# Side-chain replacements in an antibody against a Streptomyces protein

The target was an Ig domain-containing protein from Streptomyces: QQARFRGLKTNWHLSAVEPGKRWSLQELDADGKPVGAPQAVVAPTPELDAGPLPAAAKGALYEATVKTNTTATTRYAVTSGTLPAGLVLNADTGGIVGTPVRTGAAPFTVTAYQSSGQPTARRDYVIEVGGH

The starting antibody Fv, numbered sequentially along each chain, was: VH: QVQLVQSGAEVKKPGSSVKVSCKASGYTITNHHTHWVRQAPGQGLEWIGWILLKIDWTEYNEKFKGKATITADESTNTAYMELSSLRSEDTAVYYCARGEDSPNLAYWGQGTLVTVSS VL: DIQMTQSPSTLSASVGDRVTITCRSSQSLLDESGNNRLEWYQQKPGKAPKLLIYKASTLQSGVPARFSGSGSGTEFTLTISSLQPDDFATYYCFQSQSAPLTFGQGTKVEVK

Here is the predicted structure of the unmutated complex.
């Protein structure tokens, strides 16, 4: 795959080493010949924030956020397990808010989706709900 | 084999509603997008919206918000689209299709003609 | 929203002709995985659309090799290398990059 940049005196050639993830960017002179060594460009893999999530307390307001490292995410969903009773996931923002009503460990999986409808990141989490 | 079978043609009066069904076989609709697509007589294809039941996710083309309601029933493996407050310009063939990551719309229902006339 | 524009709207051709249909999107269809989320569909009167090409250039199983797709980003082409009688139909491009998903307005390929 090749790309050219206009408005500069220098041309560039972008080629895929690993499509969608690793690229080689080569500066070219006006005649299309290489100038210097190519440089690596790596697109970040979409992923959700690493845990652990903060512990919660029964009866107290809880707030946490799960987000991806990309601005392309348009929806978050719990796709395995359940949040602690009393907590909800905001599908648009990744915010987890509410007041848990029972103690215990709540394992669950969050999946992030793009506007195409495609899932792009998944991560397992646990929220520990203590007394009080 | 994957198959989508839609309910039969409907003739409706203006102001009424219609609910078109799309029964899937060969797969479980819960885990796949089900799309709805409209084609008015002599016109092109228009995307109405989708449902992904697994995560309770519906999306609508803004043109059809308030007009179309997309639902699904996991127990009968059937998707539905209801059109409300029907007008003559809602006369069209309505298709359901199964969406995937890729290819997206490889499987289509046979289409349901909805005719709105006095 | 992503607008999809096909050209031409109608194309008259004879059996054996090379047919080229173009599709332009108002935004890039290249996703984070490096795939173009662009598809081509064929539709004959009274029938559901049939998928021909996905990811801009990947031929769907069972589709004749005379069909090919090319392009990336915002400009895409469907080519029929040697038109057959079965190919007189209407062709649509479709983007699945971003909801609302959108079709081009269609290109009718008809007998010259």
């Amino acid at each position: 795959q090749q790309a050219r940049f206009r408005g500069l005196k220098t041309n560039w050639h972008l080629s895929a080493v690993e499509p969608g993830k690793r690229w080689s960017l080569q500066e070219l002179d006006a005649d299309g010949k290489p100038v210097g060594a190519p440089q690596a460009v790596v697109a970040p893999t979409p992923e959700l924030d690493a845990g652990p999530l903060p512990a919660a307390a029964k009866g107290a307001l809880y707030e946490a956020t799960v987000k991806t490292n990309t601005t392309a995410t348009t929806r978050y969903a719990v796709t395995s397990g359940t949040l602690p009773a009393g907590l909800v996931l905001n599908a648009d923002t990744g915010g987890i808010v509410g007041t848990p009503v029972r103690t215990g460990a709540a394992p669950f999986t969050v999946t992030a989706y793009q506007s195409s409808g495609q899932p792009t990141a998944r991560r397992d989490y646990v929220i520990e709900v203590g007394g009080h | 084999q994957v198959q989508l079978v839609q309910s039969g043609a409907e003739v409706k009066k203006p102001g009424s509603s219609v609910k078109v069904s799309c029964k899937a076989s060969g797969y479980t609709i819960t885990n796949h997008h089900t799309h709805w697509v409209r084609q008015a007589p002599g016109q092109g294809l228009e995307w109405i919206g989708w449902i992904l039941l697994k995560i309770d996710w519906t999306e609508y083309n803004e043109k059809f918000k308030g007009k179309a309601t997309i639902t699904a029933d996991e127990s009968t493996n059937t998707a539905y689209m209801e059109l409300s407050s029907l007008r003559s310009e809602d006369t069209a063939v309505y298709y359901c299709a199964r969406g995937e990551d890729s290819p997206n719309l490889a499987y289509w229902g046979q289409g349901t003609l909805v005719t709105v006339s006095s | 929203d992503i607008q999809m524009t096909q050209s031409p709207s109608t194309l008259s051709a004879s059996v054996g002709d090379r047919v080229t249909i173009t599709c332009r999107s108002s935004q890039s269809l290249l996703d984070e995985s490096g795939n173009n989320r662009l598809e081509w569909y064929q539709q004959k009167p009274g029938k559901a659309p049939k998928l021909l090409i996905y990811k801009a250039s990947t031929l769907q199983s069972g589709v004749p090799a005379r069909f090919s797709g090319s392009g990336s980003g915002t400009e895409f082409t469907l080519t029929i290398s040697s038109l057959q009688p079965d190919d007189f139909a209407t062709y649509y491009c479709f983007q699945s990059q971003s909801a609302p998903l959108t079709f081009g307005q269609g290109t009718k390929v008809e007998v010259k």

Every structure and binding effect described here was predicted by computation, not measured.

## Design 1: light-chain Q97N

Light-chain Gln97, in CDR-L3, shared a backbone-to-backbone hydrogen bond with target Ser116. Shortening it to asparagine improved predicted binding, and this design became the template, the best so far and the basis for further replacements. The bond persisted, and light-chain Glu32 gained contact with target Pro46, so the benefit may have been indirect.

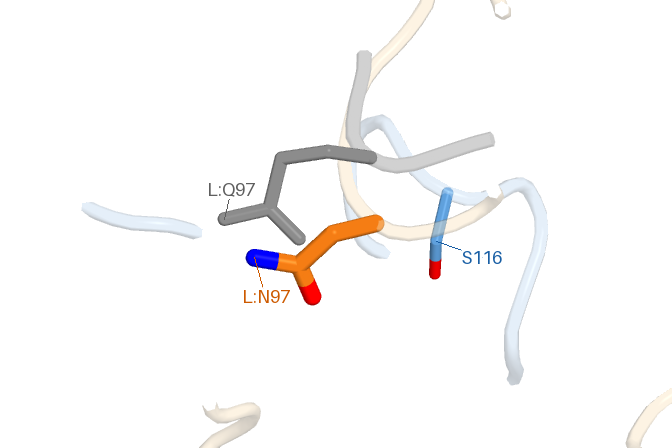
Light-chain Q97N beside target Ser116, with the old side chain gray, the new one orange and the target blue. Dashes in these pictures mark polar contacts in a single prediction; a bond that most other predictions lack is treated as absent in the text.

## Design 2: heavy-chain L52Y, light-chain S33N and S98Q

Heavy-chain Leu52 grazed target Tyr113, while light-chain Ser33 grazed target Pro19 and light-chain Ser98 hydrogen-bonded to target Ser115. The design ranked higher and became the template. In a shifted pose, Tyr52 lay against target Tyr113, Gln98 rested on target Ser115, and Asn33 brushed target Gln114, Pro119 and Thr120. Aromatic packing plausibly helped, although no replacement was tested alone.

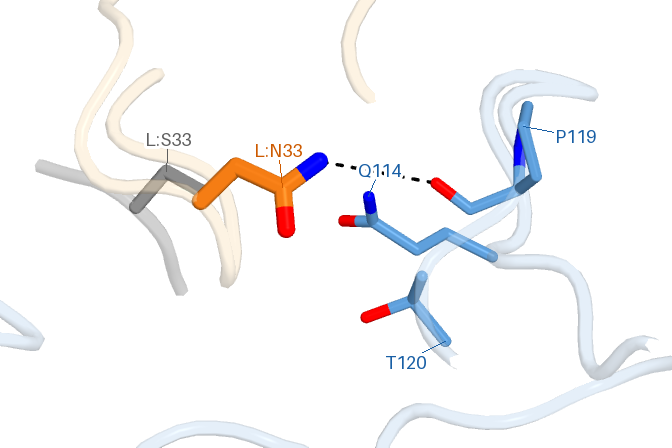
Light-chain S33N with target Gln114, Pro119 and Thr120.

## Design 3: heavy-chain W57L

Heavy-chain Trp57, in CDR-H2, covered target Arg75, Tyr113 and Gly117. With leucine, predicted binding was much weaker, and the antibody could not be placed reliably. Leucine probably could not span the surface that the broad indole ring had covered.

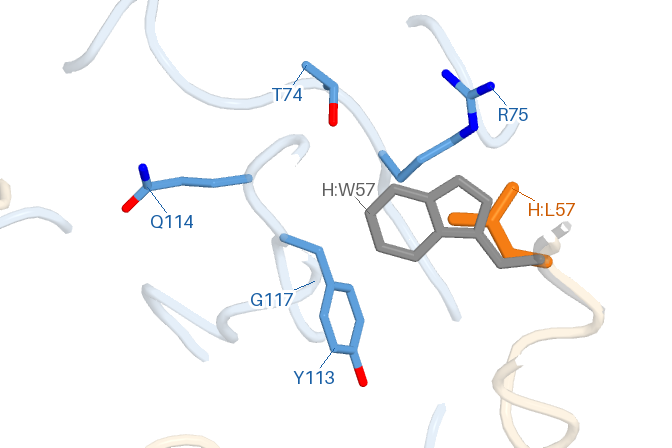
Heavy-chain W57L with target Arg75, Tyr113 and Gly117.

## Design 4: heavy-chain I55L

In the same loop, heavy-chain Ile55 sat against target Ala77 and Tyr113. Its isomer leucine ranked far lower and gave no dependable pose. Since size and hydrophobicity hardly changed, isoleucine's branching near the backbone likely mattered.

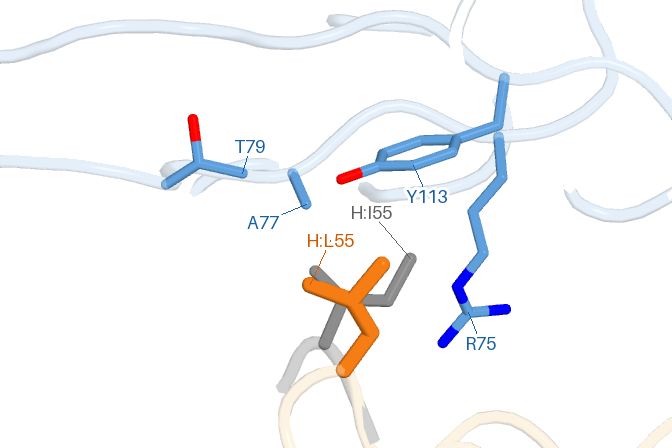
Heavy-chain I55L among target Arg75, Ala77, Thr79 and Tyr113.

## Design 5: heavy-chain W57D

Aspartate took the place of heavy-chain Trp57, which lay across target Arg75, Tyr113 and Gly117. Predicted binding was sharply reduced, and the pose was uncertain. A negative charge near the arginine apparently could not make up for the ring, which leucine had also lacked.

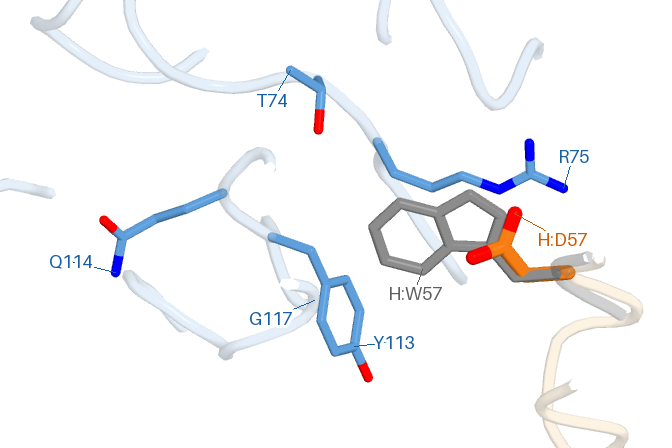
Heavy-chain W57D, laid onto the template's pose, near target Arg75, Tyr113 and Gly117.

## Design 6: light-chain R37I and S96T

Light-chain Arg37 leaned on target Gln118, and light-chain Ser96 skimmed target Ser116. The modelled interface improved, and both replacements entered the template. Ile37 kept the contact with target Gln118, which Thr96 now grazed too.

The pose also shifted. Heavy-chain Tyr52 and Lys54 gained hydrogen bonds to target Tyr113 and the Val78 backbone, respectively, while heavy-chain Asp56 lost its bond to target Arg75. Heavy-chain Ile55 traded target Tyr113 for Ala91. The gain may have come from this wider resettling.

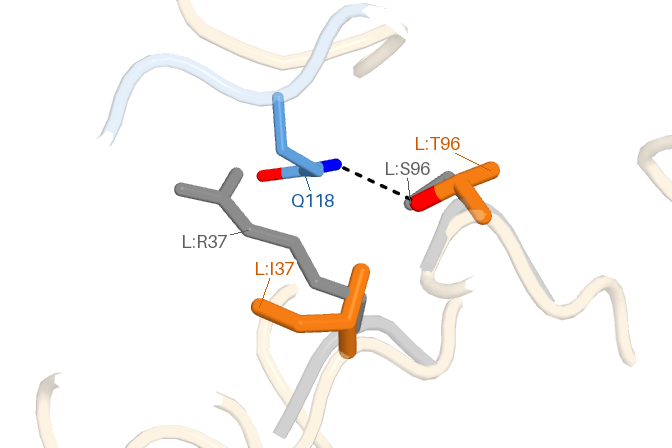
Light-chain R37I and S96T around target Gln118, with the old binder laid onto the new pose.

## Design 7: light-chain L30I

Light-chain Leu30, in CDR-L1, rested against target Glu18. Isoleucine left predicted binding essentially unchanged, so the template stood. It made the same contact, suggesting that branching mattered little here.

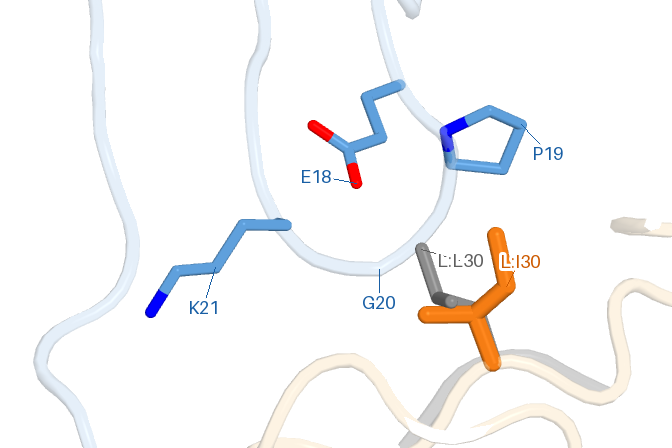
Light-chain L30I beside target Glu18 through Lys21.

## Design 8: light-chain L30S

Small, polar serine next replaced light-chain Leu30 beside target Glu18. This design ranked about level with the template and was not kept. Ser30 only brushed target Pro19 and Gly20, while light-chain Leu101 gained contact with target Ser116. Packing against target Glu18 therefore seemed dispensable.

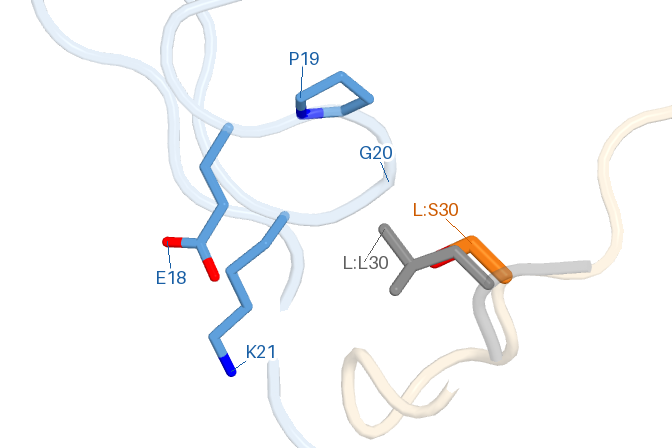
Light-chain L30S beside target Glu18 through Lys21.

## Design 9: heavy-chain W50T and S102Y, light-chain G34I and T96L

Heavy-chain Trp50 lay on target Gly117, and heavy-chain Ser102 skimmed target Gln118 and Pro119. Light-chain Thr96 grazed target Ser116 and Gln118, while light-chain Gly34 had no stable contact. Together the replacements were predicted to diminish binding greatly, and no reliable pose emerged. Losing the tryptophan or crowding the interface could each have been responsible.

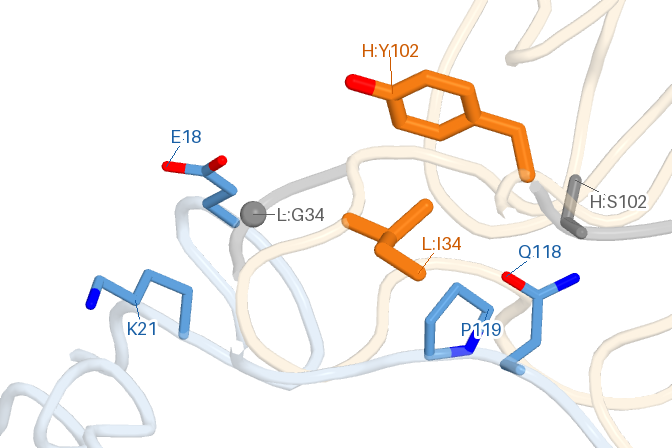
Heavy-chain S102Y and light-chain G34I, laid onto the template's pose, with target Glu18, Lys21, Gln118 and Pro119.

## Design 10: light-chain I37L

Light-chain Ile37 contacted target Gln118. Predicted binding was about the same with leucine, and the template kept isoleucine. Leu37 met the same glutamine, which apparently accepted either aliphatic shape.

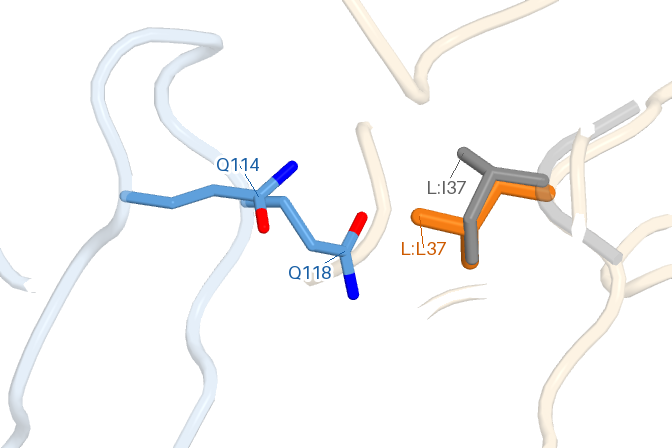
Light-chain I37L with target Gln114 and Gln118.

## Design 11: light-chain E32A and G34I

Light-chain Glu32 lay against target Pro46, whereas light-chain Gly34 had no consistent partner. The modelled interface deteriorated badly. Ala32 lost touch with the target, Ile34 grazed target Gln118, and in the shifted pose heavy-chain Lys54 lost its bond to target Val78. Lost packing or a less pliable loop without glycine might explain the result.

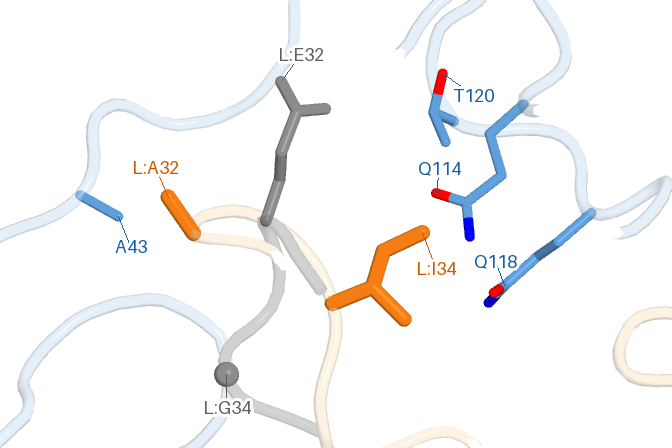
Light-chain E32A and G34I near target Ala43, Gln114, Gln118 and Thr120, with the old binder laid onto the new pose.

## Design 12: heavy-chain Y52L, light-chain L30K, E32S and N97L

Heavy-chain Tyr52 both touched and hydrogen-bonded to target Tyr113. Light-chain Leu30 and Glu32 met target Glu18 and Pro46, respectively, and light-chain Asn97 made a backbone hydrogen bond to target Gln114. The design ranked far below the template, with no trustworthy pose. Removing the tyrosine may have contributed, but the starting antibody had docked with leucine there, so the cause remained unresolved.

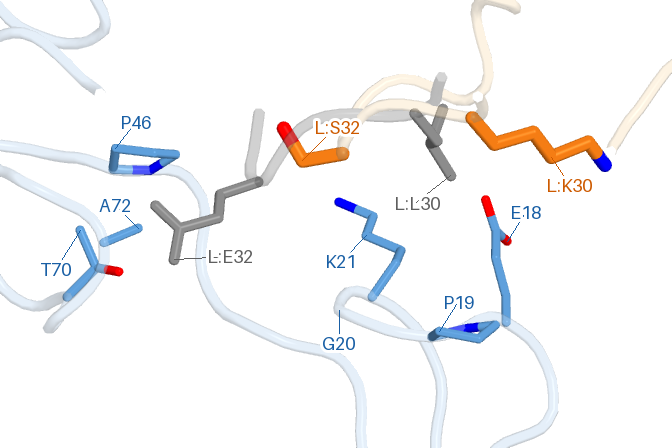
Light-chain E32S and L30K with target residues including Glu18, Lys21 and Pro46.

## Design 13: heavy-chain D101Y

Heavy-chain Asp101, in CDR-H3, formed a salt bridge with target Arg122. Tyrosine made predicted binding far weaker. Its ring reached target Pro119, but the salt bridge vanished, as did the hydrogen bonds from heavy-chain Tyr52 and Lys54. The charge pair probably helped to seat the neighbouring loop as well.

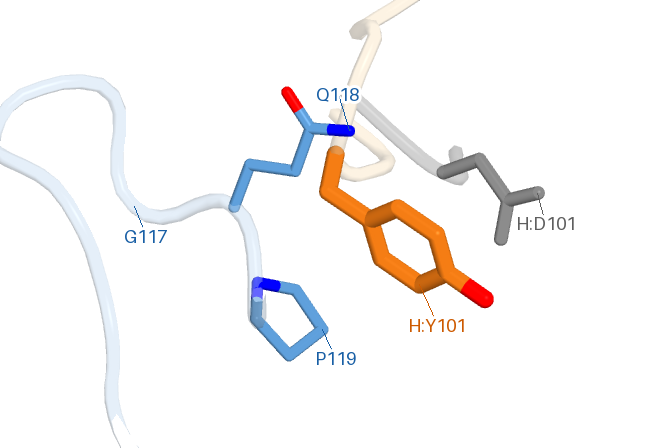
Heavy-chain D101Y near target Gly117, Gln118 and Pro119, with the old binder laid onto the new pose.

## Design 14: heavy-chain Y52T and P103S

Heavy-chain Tyr52 engaged target Tyr113, and heavy-chain Pro103 lightly touched target Gln118. Predicted binding was greatly reduced, leaving no credible pose. Threonine may have been too short to stand in for tyrosine, or losing proline may have loosened CDR-H3.

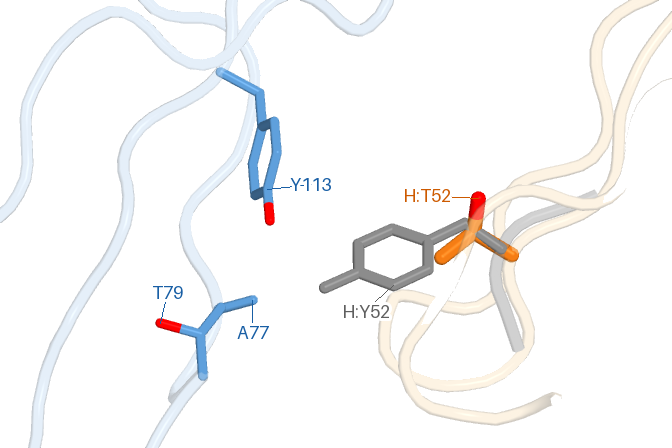
Heavy-chain Y52T, laid onto the template's pose, with target Ala77, Thr79 and Tyr113.

## Design 15: light-chain I37P and L101D

Light-chain Ile37 rested on target Gln118, and light-chain Leu101 skimmed target Ser116. This pair ranked much lower. Neither new residue held a contact with the target, and heavy-chain Tyr52 and Lys54 lost their hydrogen bonds. Proline may have distorted the backbone, or aspartate may have brought a charge into a sheltered site.

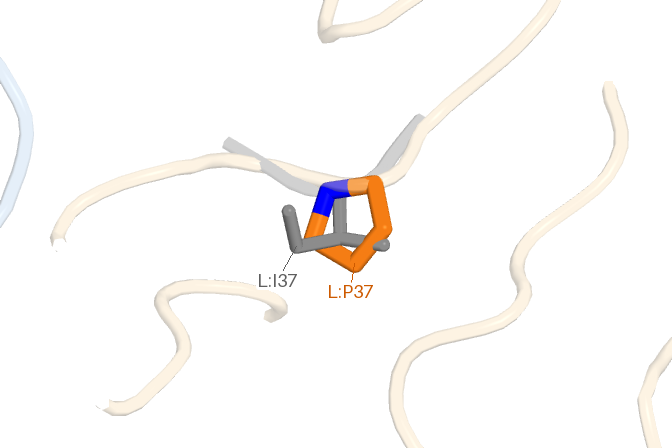
Light-chain I37P, with the old binder laid onto the new pose and no target residue close enough to draw.

## Design 16: heavy-chain I29V, S102G and N104Y, light-chain A99L

Heavy-chain Ile29 and Asn104 had no lasting target contacts, and heavy-chain Ser102 grazed target Gln118 and Pro119. Light-chain Ala99 just reached target Ser115 and Ser116. The combination was predicted to boost binding and became the template. Leu99 settled against both serines, while contacts at the replaced heavy-chain positions stayed as before. Fuller packing by leucine was a plausible cause, though it was never isolated.

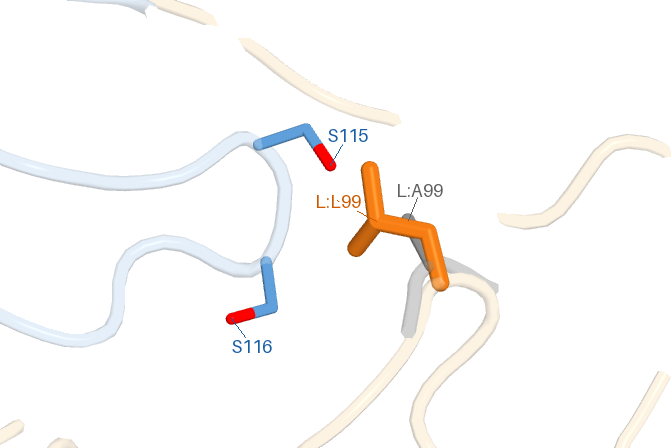
Light-chain A99L with target Ser115 and Ser116.

## What the predictions favored

Design 16 was the best overall and ranked far above the start. It carried heavy-chain I29V, L52Y, S102G and N104Y, with light-chain S33N, R37I, S96T, Q97N, S98Q and A99L.

Its sequence was: VH: QVQLVQSGAEVKKPGSSVKVSCKASGYTVTNHHTHWVRQAPGQGLEWIGWIYLKIDWTEYNEKFKGKATITADESTNTAYMELSSLRSEDTAVYYCARGEDGPYLAYWGQGTLVTVSS VL: DIQMTQSPSTLSASVGDRVTITCRSSQSLLDENGNNILEWYQQKPGKAPKLLIYKASTLQSGVPARFSGSGSGTEFTLTISSLQPDDFATYYCFQTNQLPLTFGQGTKVEVK

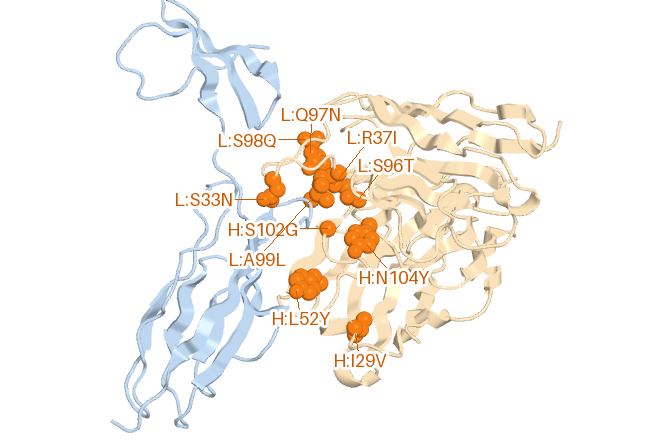
The final complex, with the target pale blue, the binder pale orange and side chains that differ from the start as orange spheres.

The predictions favored a binder that enclosed the target's Tyr113 to Arg122 segment and the nearby strand bearing Arg75 and Ala77. In the heavy chain, single replacements gave the clearest evidence: a broad aromatic ring at 57, isoleucine's shape at 55, and an acidic residue at 101 facing target Arg122. Heavy-chain Trp50, Tyr52, Lys54 and Pro103 added packing or hydrogen bonds, though their separate contributions were untested.

In the light chain, the favored design had an aliphatic residue at 37 and a hydrogen-bonding Thr96 against target Gln118, Leu99 over target Ser115 and Ser116, and Glu32 and Asn33 beside target Pro46. Light-chain position 30 was tolerant.

The predictions argued against shrinking the heavy-chain aromatics, breaking the salt bridge, or assuming that leucine could always replace isoleucine. Small residues at light-chain 32, isoleucine at 34, proline at 37 and aspartate at 101 also looked best avoided, although they were tried only in combinations.